The target is a universal stress protein from Gammaproteobacteria. Its binding site combines a loop rich in aromatic residues with a neighbouring helix that runs from hydrophobic side chains to charged ones.

Target sequence: MYKRVLFATDFDEVGVRAAEKAKKISDENGADLILVHVVEPIPAYAYPGFAGFAEVEMSIREQAEKELNELAEKLGVDEKHRFIEFGSTKNEILRVAKEHKIDLIVTGSHGKHGLSLLLGSTANAILHGAECDVLIVRPKVNH

The starting design is a 64-residue minibinder with two helices: MRKKTGGEREEEFRELEKLFYETVRSYFAASKVLRKAGEYRLAKELKKSFFEALVEFGMAFAAI

Here is the predicted structure of the unmutated complex.
């Protein structure tokens, strides 16, 4: 059914469940599993004579790479199928999906605020912009 | 208005630079602890506060 599955992760608790679902679907279909995480830029308030802001952005990217690599190792995802992108989260996910001919995008239901009853702005934008199937993985609700 | 000397501004810059790097180091250390503890919500809130601090540092660097 599916040949190329994209899992978009933000490394949160929903992300663990979504990663497991994406891996299961990929295995059951004999599909490639591709991982993406998007690093959003720090607002451009850098003082031109101070390199520290660029160093912080590099450190944030390096941390994201470590976390994505750890997840990828757990899921058995090859290095060529791991992507760290820089930019707008929704735009970069949609671009990667098109570039890699993704036929299923798997992501969590929540944005930054973690509201369990609302679809996050990133997930909503993916649903509206995607040219393929989208699976939104819901969090476990604790009452 | 009295103009600061090059030595005074250089010293203020080094002090601010030291605080900046201490803040960055503390953030990554605390973030690592929170994520290892499974406190992903707190780690996200810490990241938000850190980015706010980066903006304040930018304004402070521009002021000296």
């Amino acid at each position: 059914m599916y040949k190329r599955v994209l899992f978009a992760t933000d490394f949160d608790e929903v992300g663990v469940r979504a990663a497991e679902k994406a891996k299961k679907i990929s295995d059951e279909n004999g599909a490639d599993l591709i991982l993406v995480h998007v690093v959003e830029p720090i607002p451009a308030y850098a003082y031109p004579g101070f390199a520290g802001f660029a160093e912080v952005e590099m450190s944030i990217r390096e941390q994201a790479e470590k976390e994505l690599n750890e997840l990828a190792e757990k899921l058995g995802v090859d290095e060529k199928h791991r992507f760290i992108e820089f930019g707008s989260t929704k735009n970069e996910i949609l671009r990667v999906a098109k570039e890699h001919k993704i036929d299923l995008i798997v992501t969590g239901s929540h944005g930054k605020h973690g509201l369990s009853l609302l679809l996050g702005s990133t997930a909503n934008a993916i649903l509206h912009g995607a040219e393929c199937d989208v699976l939104i993985v819901r969090p476990k609700v604790n009452h | 208005m009295r103009k600061k000397t090059g030595g005074e501004r250089e010293e203020e810059f080094r002090e601010l630079e030291k605080l900046f790097y201490e803040t960055v180091r503390s953030y990554f250390a605390a973030s690592k602890v929170l994520r290892k503890a499974g406190e992903y919500r707190l780690a996200k809130e810490l990241k938000k506060s850190f980015f706010e601090a980066l903006v304040e540092f930018g304004m402070a660097f521009a002021a000296i």

All structures and binding outcomes here are computed predictions, not laboratory measurements. Each mutant is compared with the parent, the best design up to that point.

## Position 62

What does tryptophan in place of Ala62 do near the end of the binder's second helix?

Prediction: A loss of binding. Alanine only grazes target Tyr47, and with tryptophan the binder has no reliable placement. The bulky ring may be hard to accommodate beside the target's loop. Alanine stays.

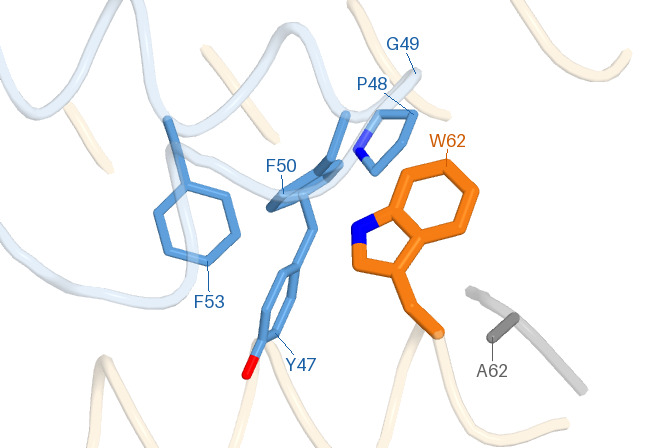
Tryptophan (orange) in place of Ala62 (gray), with target Tyr47, Phe50 and Phe53 among the residues in blue. Throughout, dashed lines are the polar contacts of just the one model drawn; the text counts only contacts that most of the models share.

## Position 49

Does alanine in place of Ser49, in the binder's second helix, make a difference?

Prediction: Binding is essentially unchanged. Neither side chain keeps contact with the target. Alanine generally favors helices, but no benefit shows here, and serine remains.

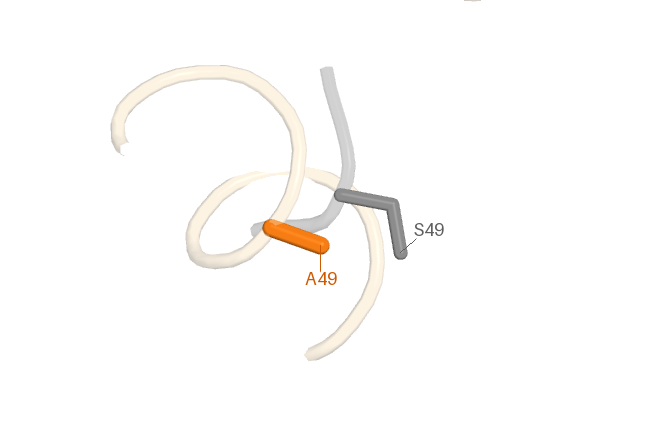
Alanine in place of Ser49, with no target residue near enough to draw.

## Position 61

How does the binder fare with leucine in place of Phe61?

Prediction: Binding is reduced. From the second helix, phenylalanine nestles against target Tyr47, Phe50 and Phe53, whereas the mutant's position is uncertain. This aromatic cluster seems to prefer a broad, flat ring to a branched chain, so the parent stands.

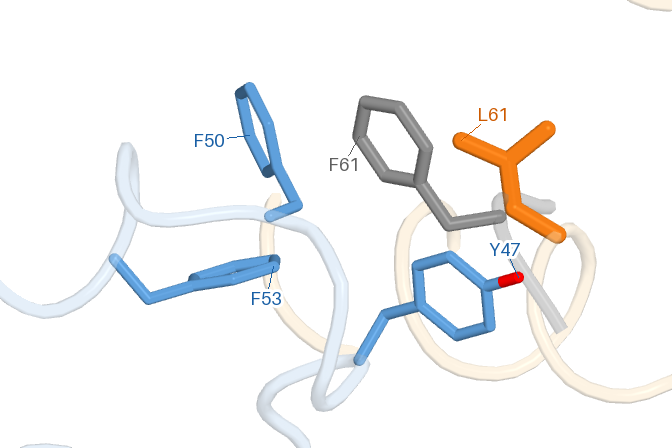
Leucine in place of Phe61, overlaid on the parent's pose beside target Tyr47, Phe50 and Phe53.

## Position 51

What follows from adding a hydroxyl to the binder's second helix, with tyrosine in place of Phe51?

Prediction: A gain in binding. Phenylalanine rests against target Ile60; tyrosine keeps that contact and also reaches Ile42 and Pro43. Spanning the target's helix and loop plausibly explains the benefit. This mutant becomes the parent.

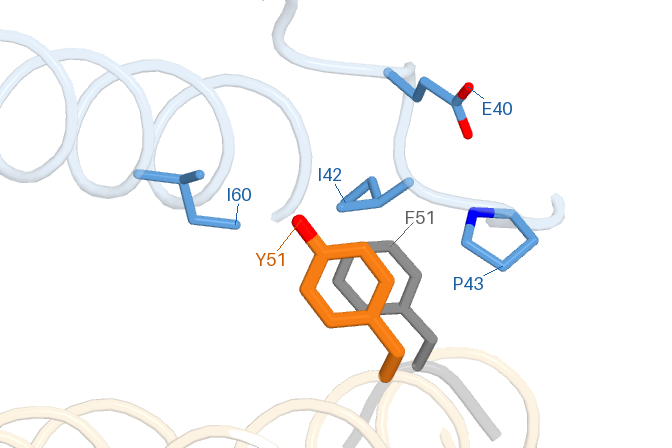
Tyrosine in place of Phe51, with target Glu40, Ile42, Pro43 and Ile60.

## Position 54

Both are hydrophobic, so what happens with valine in place of the binder's Leu54?

Prediction: A large loss of binding. Leucine reaches from the second helix to target Ile42 and Phe53, while the mutant finds no convincing fit. Valine is shorter and less suited to helices, and either could matter. Leucine is retained.

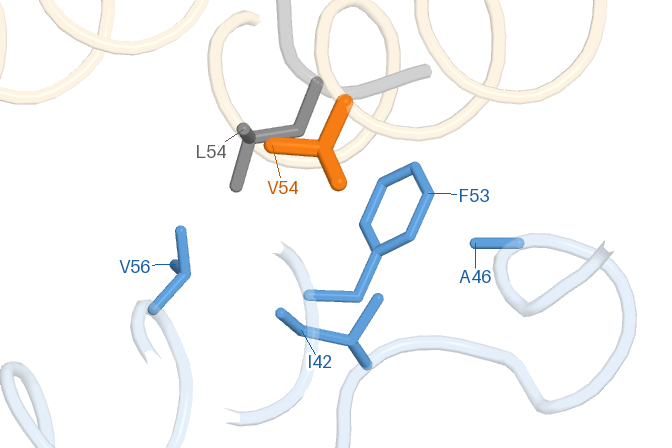
Valine in place of Leu54, with target Ile42, Ala46, Phe53 and Val56.

## Position 51 again

What about a different ring on the binder, histidine in place of Tyr51?

Prediction: The replacement weakens binding. Tyrosine's contacts with target Ile42, Pro43 and Ile60 disappear, and a new hydrogen bond from binder Arg35 to the backbone of target Phe11 does not compensate. Histidine is probably too small and polar for this patch, so tyrosine stays.

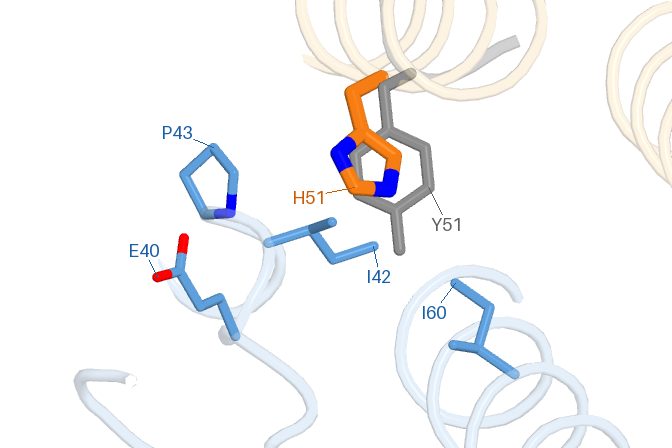
Histidine in place of Tyr51, with target Glu40, Ile42, Pro43 and Ile60.

## Position 20

On the binder's first helix, what is the effect of glutamine in place of Phe20?

Prediction: Binding is sharply reduced. The ring lies across target Phe50, Gly52, Phe53 and Val56, and the mutant cannot be placed with confidence. A polar amide is likely a poor match for that nonpolar surface. The parent is kept.

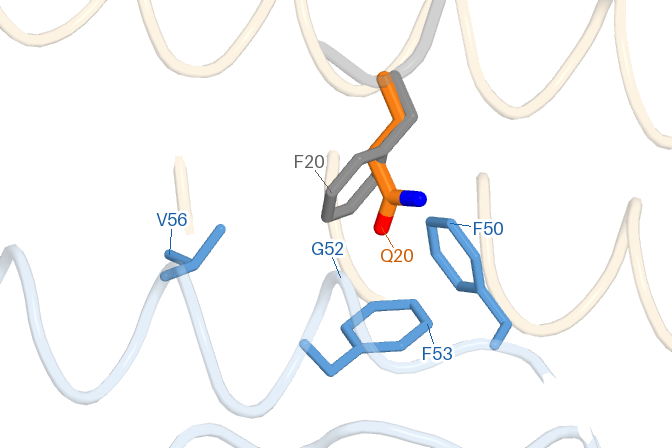
Glutamine in place of Phe20, overlaid on the parent's pose beside target Phe50, Gly52, Phe53 and Val56.

## Position 32

What comes of reversing a charge on the binder's first helix, with glutamate in place of Lys32?

Prediction: Binding is improved. Neither residue holds a steady contact with the target in this comparison, so direct contacts do not explain the result. A negative charge may simply sit more comfortably near target Lys66. Glutamate is carried forward alongside Tyr51.

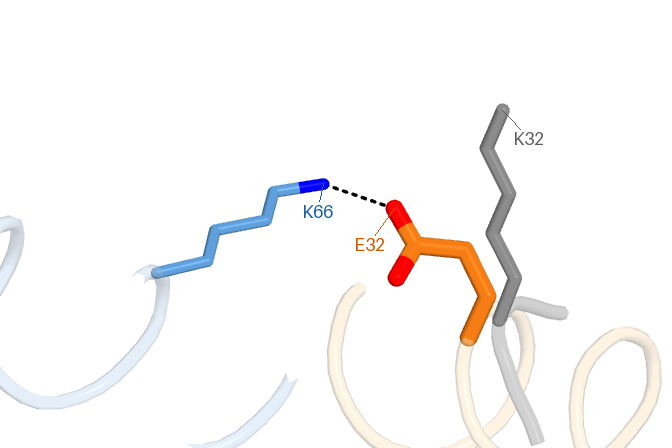
Glutamate in place of Lys32, with target Lys66.

## Position 31

One step back along that helix, does alanine in place of Ser31 matter?

Prediction: Binding is much weaker. The binder's serine forms a hydrogen bond with target Gln63; alanine cannot, and its complex is poorly defined. The small hydroxyl appears to help position the helix, and it stays.

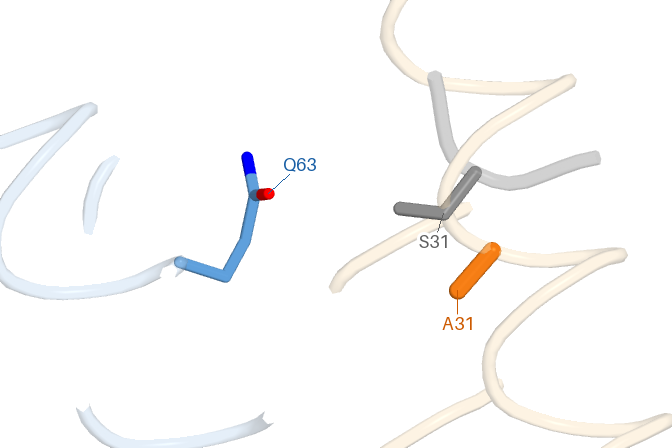
Alanine in place of Ser31, with target Gln63.

## Position 24

How does the interface respond to tryptophan in place of Val24, in the binder's first helix?

Prediction: There is a large loss of binding. Valine touches target Val56, and tryptophan adds Glu55 and Ser59. Elsewhere, binder Tyr21 gains packing against target Glu55, but binder Tyr51 loses a hydrogen bond to the backbone of target Glu40. The bulk may shift the whole binder, so touching more need not mean fitting better. Valine remains.

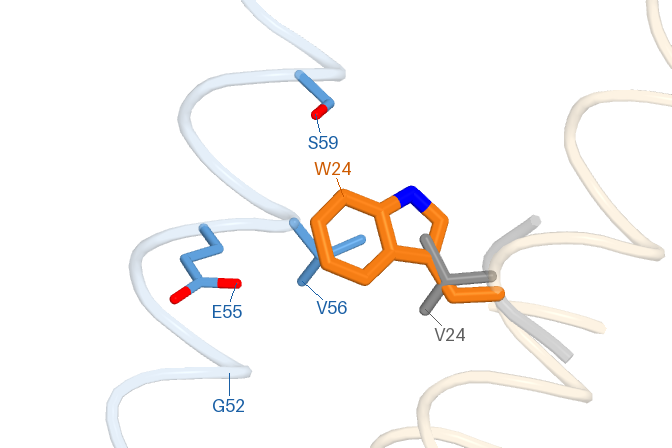
Tryptophan in place of Val24, with target Gly52, Glu55, Val56 and Ser59.

## Position 13

What should we expect from valine in place of Phe13, early in the binder's first helix?

Prediction: Binding stays about the same. Phenylalanine leans on target Tyr47 and Phe50, while valine makes no lasting contact, which suggests that this packing contributes little. The parent keeps phenylalanine.

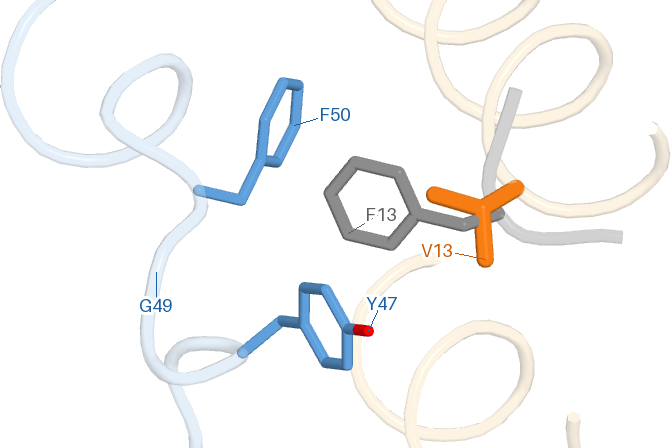
Valine in place of Phe13, with target Tyr47, Gly49 and Phe50.

## Position 43

What does a positive charge do on the binder's second helix, with arginine in place of Ala43?

Prediction: The replacement strengthens binding. Alanine has no steady partner, whereas arginine forms a salt bridge with target Glu67. The binder gives up salt bridges from Arg35 to target Glu67 and from Lys44 to target Asp10, along with the hydrogen bond from Tyr51 to the target's backbone. The new pairing apparently outweighs these losses, and this mutant becomes the parent.

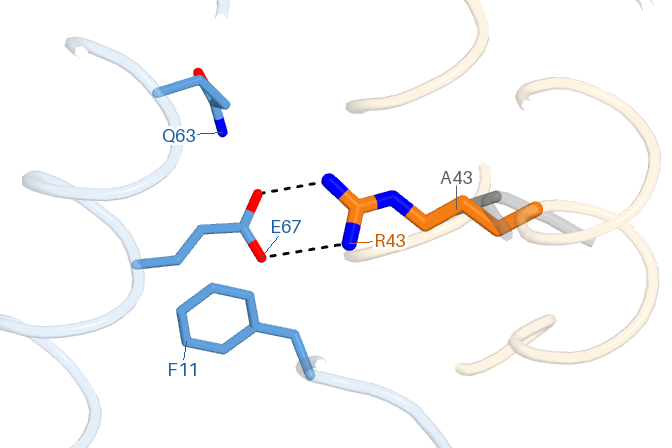
Arginine in place of Ala43, with target Phe11, Gln63 and Glu67.

## Position 50

How does tyrosine in place of the binder's own Phe50, on the second helix, turn out?

Prediction: Binding is greatly reduced. Phenylalanine sits against target Val56, which tyrosine only brushes. The hydroxyl may be costly to bury here and so displace the ring. Phenylalanine is retained.

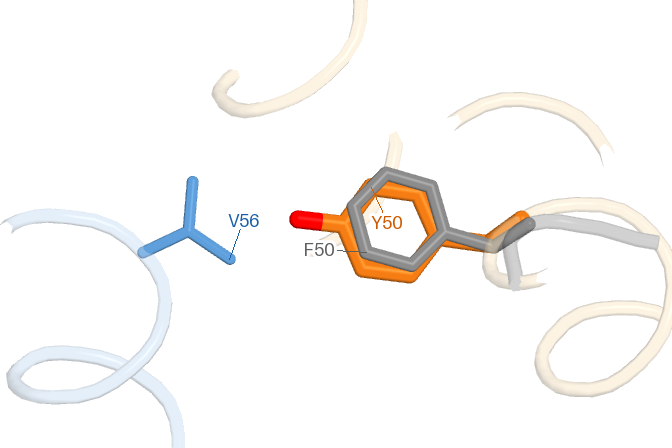
Tyrosine in place of binder Phe50, with target Val56.

## Position 20 again

What if the binder carries a small nonpolar side chain, alanine in place of Phe20?

Prediction: A severe loss of binding. Alanine scarcely reaches target Phe50 and leaves Gly52, Phe53 and Val56 untouched. Other contacts shift: binder Leu54 gains target Val56, for example, while binder Tyr21 loses target Gly52 and binder Phe57 loses target Phe53. Taken with glutamine, this suggests that the position needs both size and hydrophobicity. The ring stays.

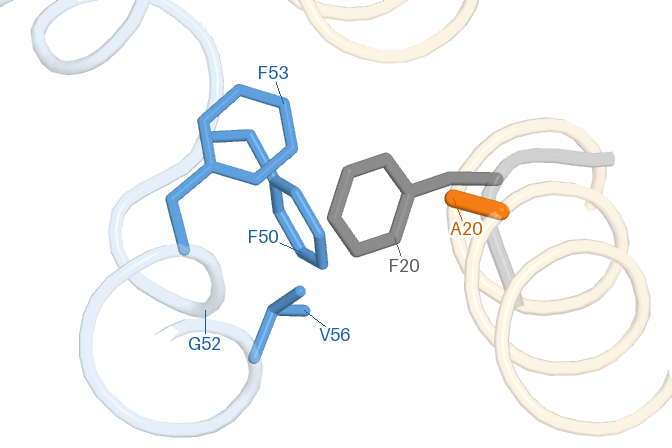
Alanine in place of Phe20, with target Phe50, Gly52, Phe53 and Val56.

## Position 55

Does tyrosine in place of Val55, on the binder's second helix, alter the balance?

Prediction: There is no clear change in binding. Both side chains rest on target Pro43, so the larger ring seems to be tolerated without finding another partner. The parent keeps valine.

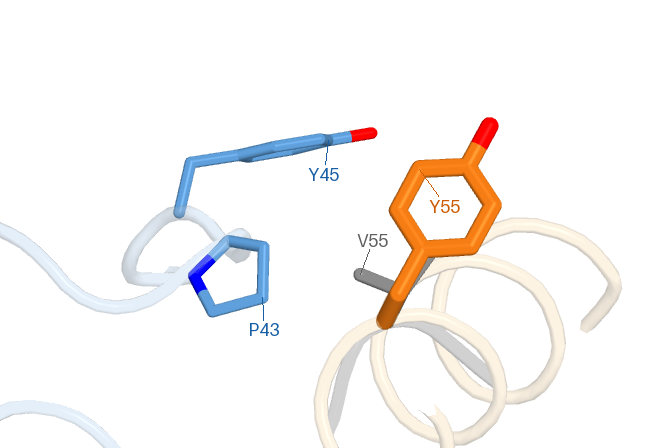
Tyrosine in place of Val55, with target Pro43 and Tyr45.

## Position 21

What happens with glutamate in place of Tyr21, on the binder's first helix?

Prediction: Binding weakens. Tyrosine lies against target Phe50 and Gly52 and forms a hydrogen bond with Glu55. Glutamate keeps none of this, and binder Phe57 also loses target Phe53. Lost packing and repulsion from target Glu55 are both plausible causes. Tyrosine remains.

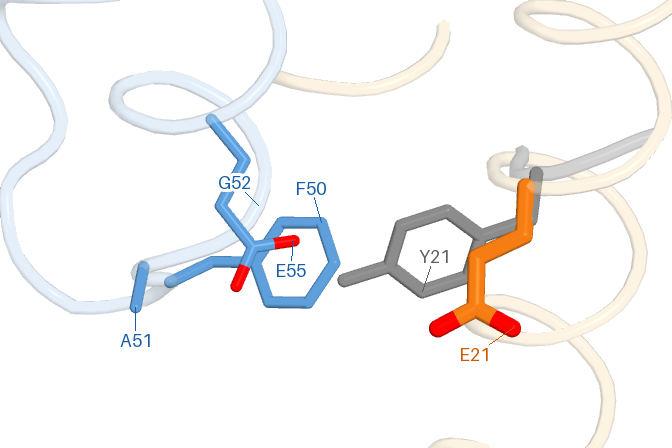
Glutamate in place of Tyr21, with target Phe50, Ala51, Gly52 and Glu55.

## The resulting design

The best design carries tyrosine in place of Phe51, glutamate in place of Lys32 and arginine in place of Ala43. Together they give a large predicted gain over the start, with a confidently modelled interface.

Final sequence: MRKKTGGEREEEFRELEKLFYETVRSYFAASEVLRKAGEYRLRKELKKSFYEALVEFGMAFAAI

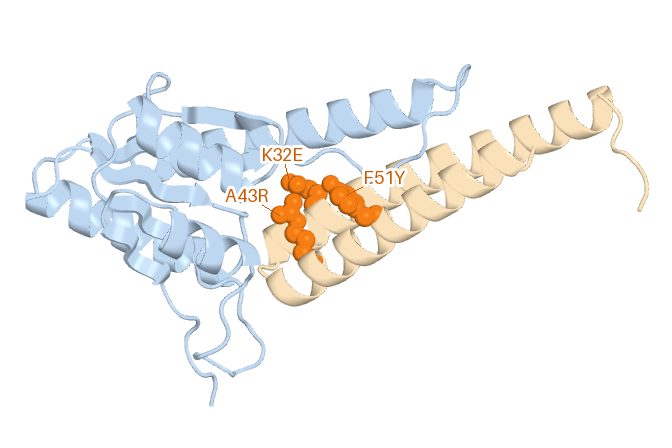
The whole final complex, with the target in pale blue, the binder in pale orange and the side chains that differ from the start as orange spheres.

## What this target wants

The predictions favor a closely fitted hydrophobic centre. Binder Phe20 and Phe61 supply rings for the patch around target Phe50 and Phe53, and binder Leu54 reaches target Ile42. Tyrosine suits position 21, where it both packs and hydrogen-bonds, and position 51, where it spans target Pro43 and Ile60. Beside target Val56, the binder's Val24 and Phe50 are preferred.

Along the polar stretch of the target's helix, the predictions favor serine at 31, a negative charge at 32 and a positive one at 43. In the final model, binder Glu32 pairs with target Lys66 and hydrogen-bonds to Gln63, while binder Arg43 and Arg35 pair with target Glu67 and Glu70, respectively.

Binder positions 13, 49 and 55 tolerate the replacements tried. The predictions argue against smaller side chains at 20, 21, 51, 54 and 61, tryptophan at 24 or 62, adding a hydroxyl at 50, and removing the one at 31.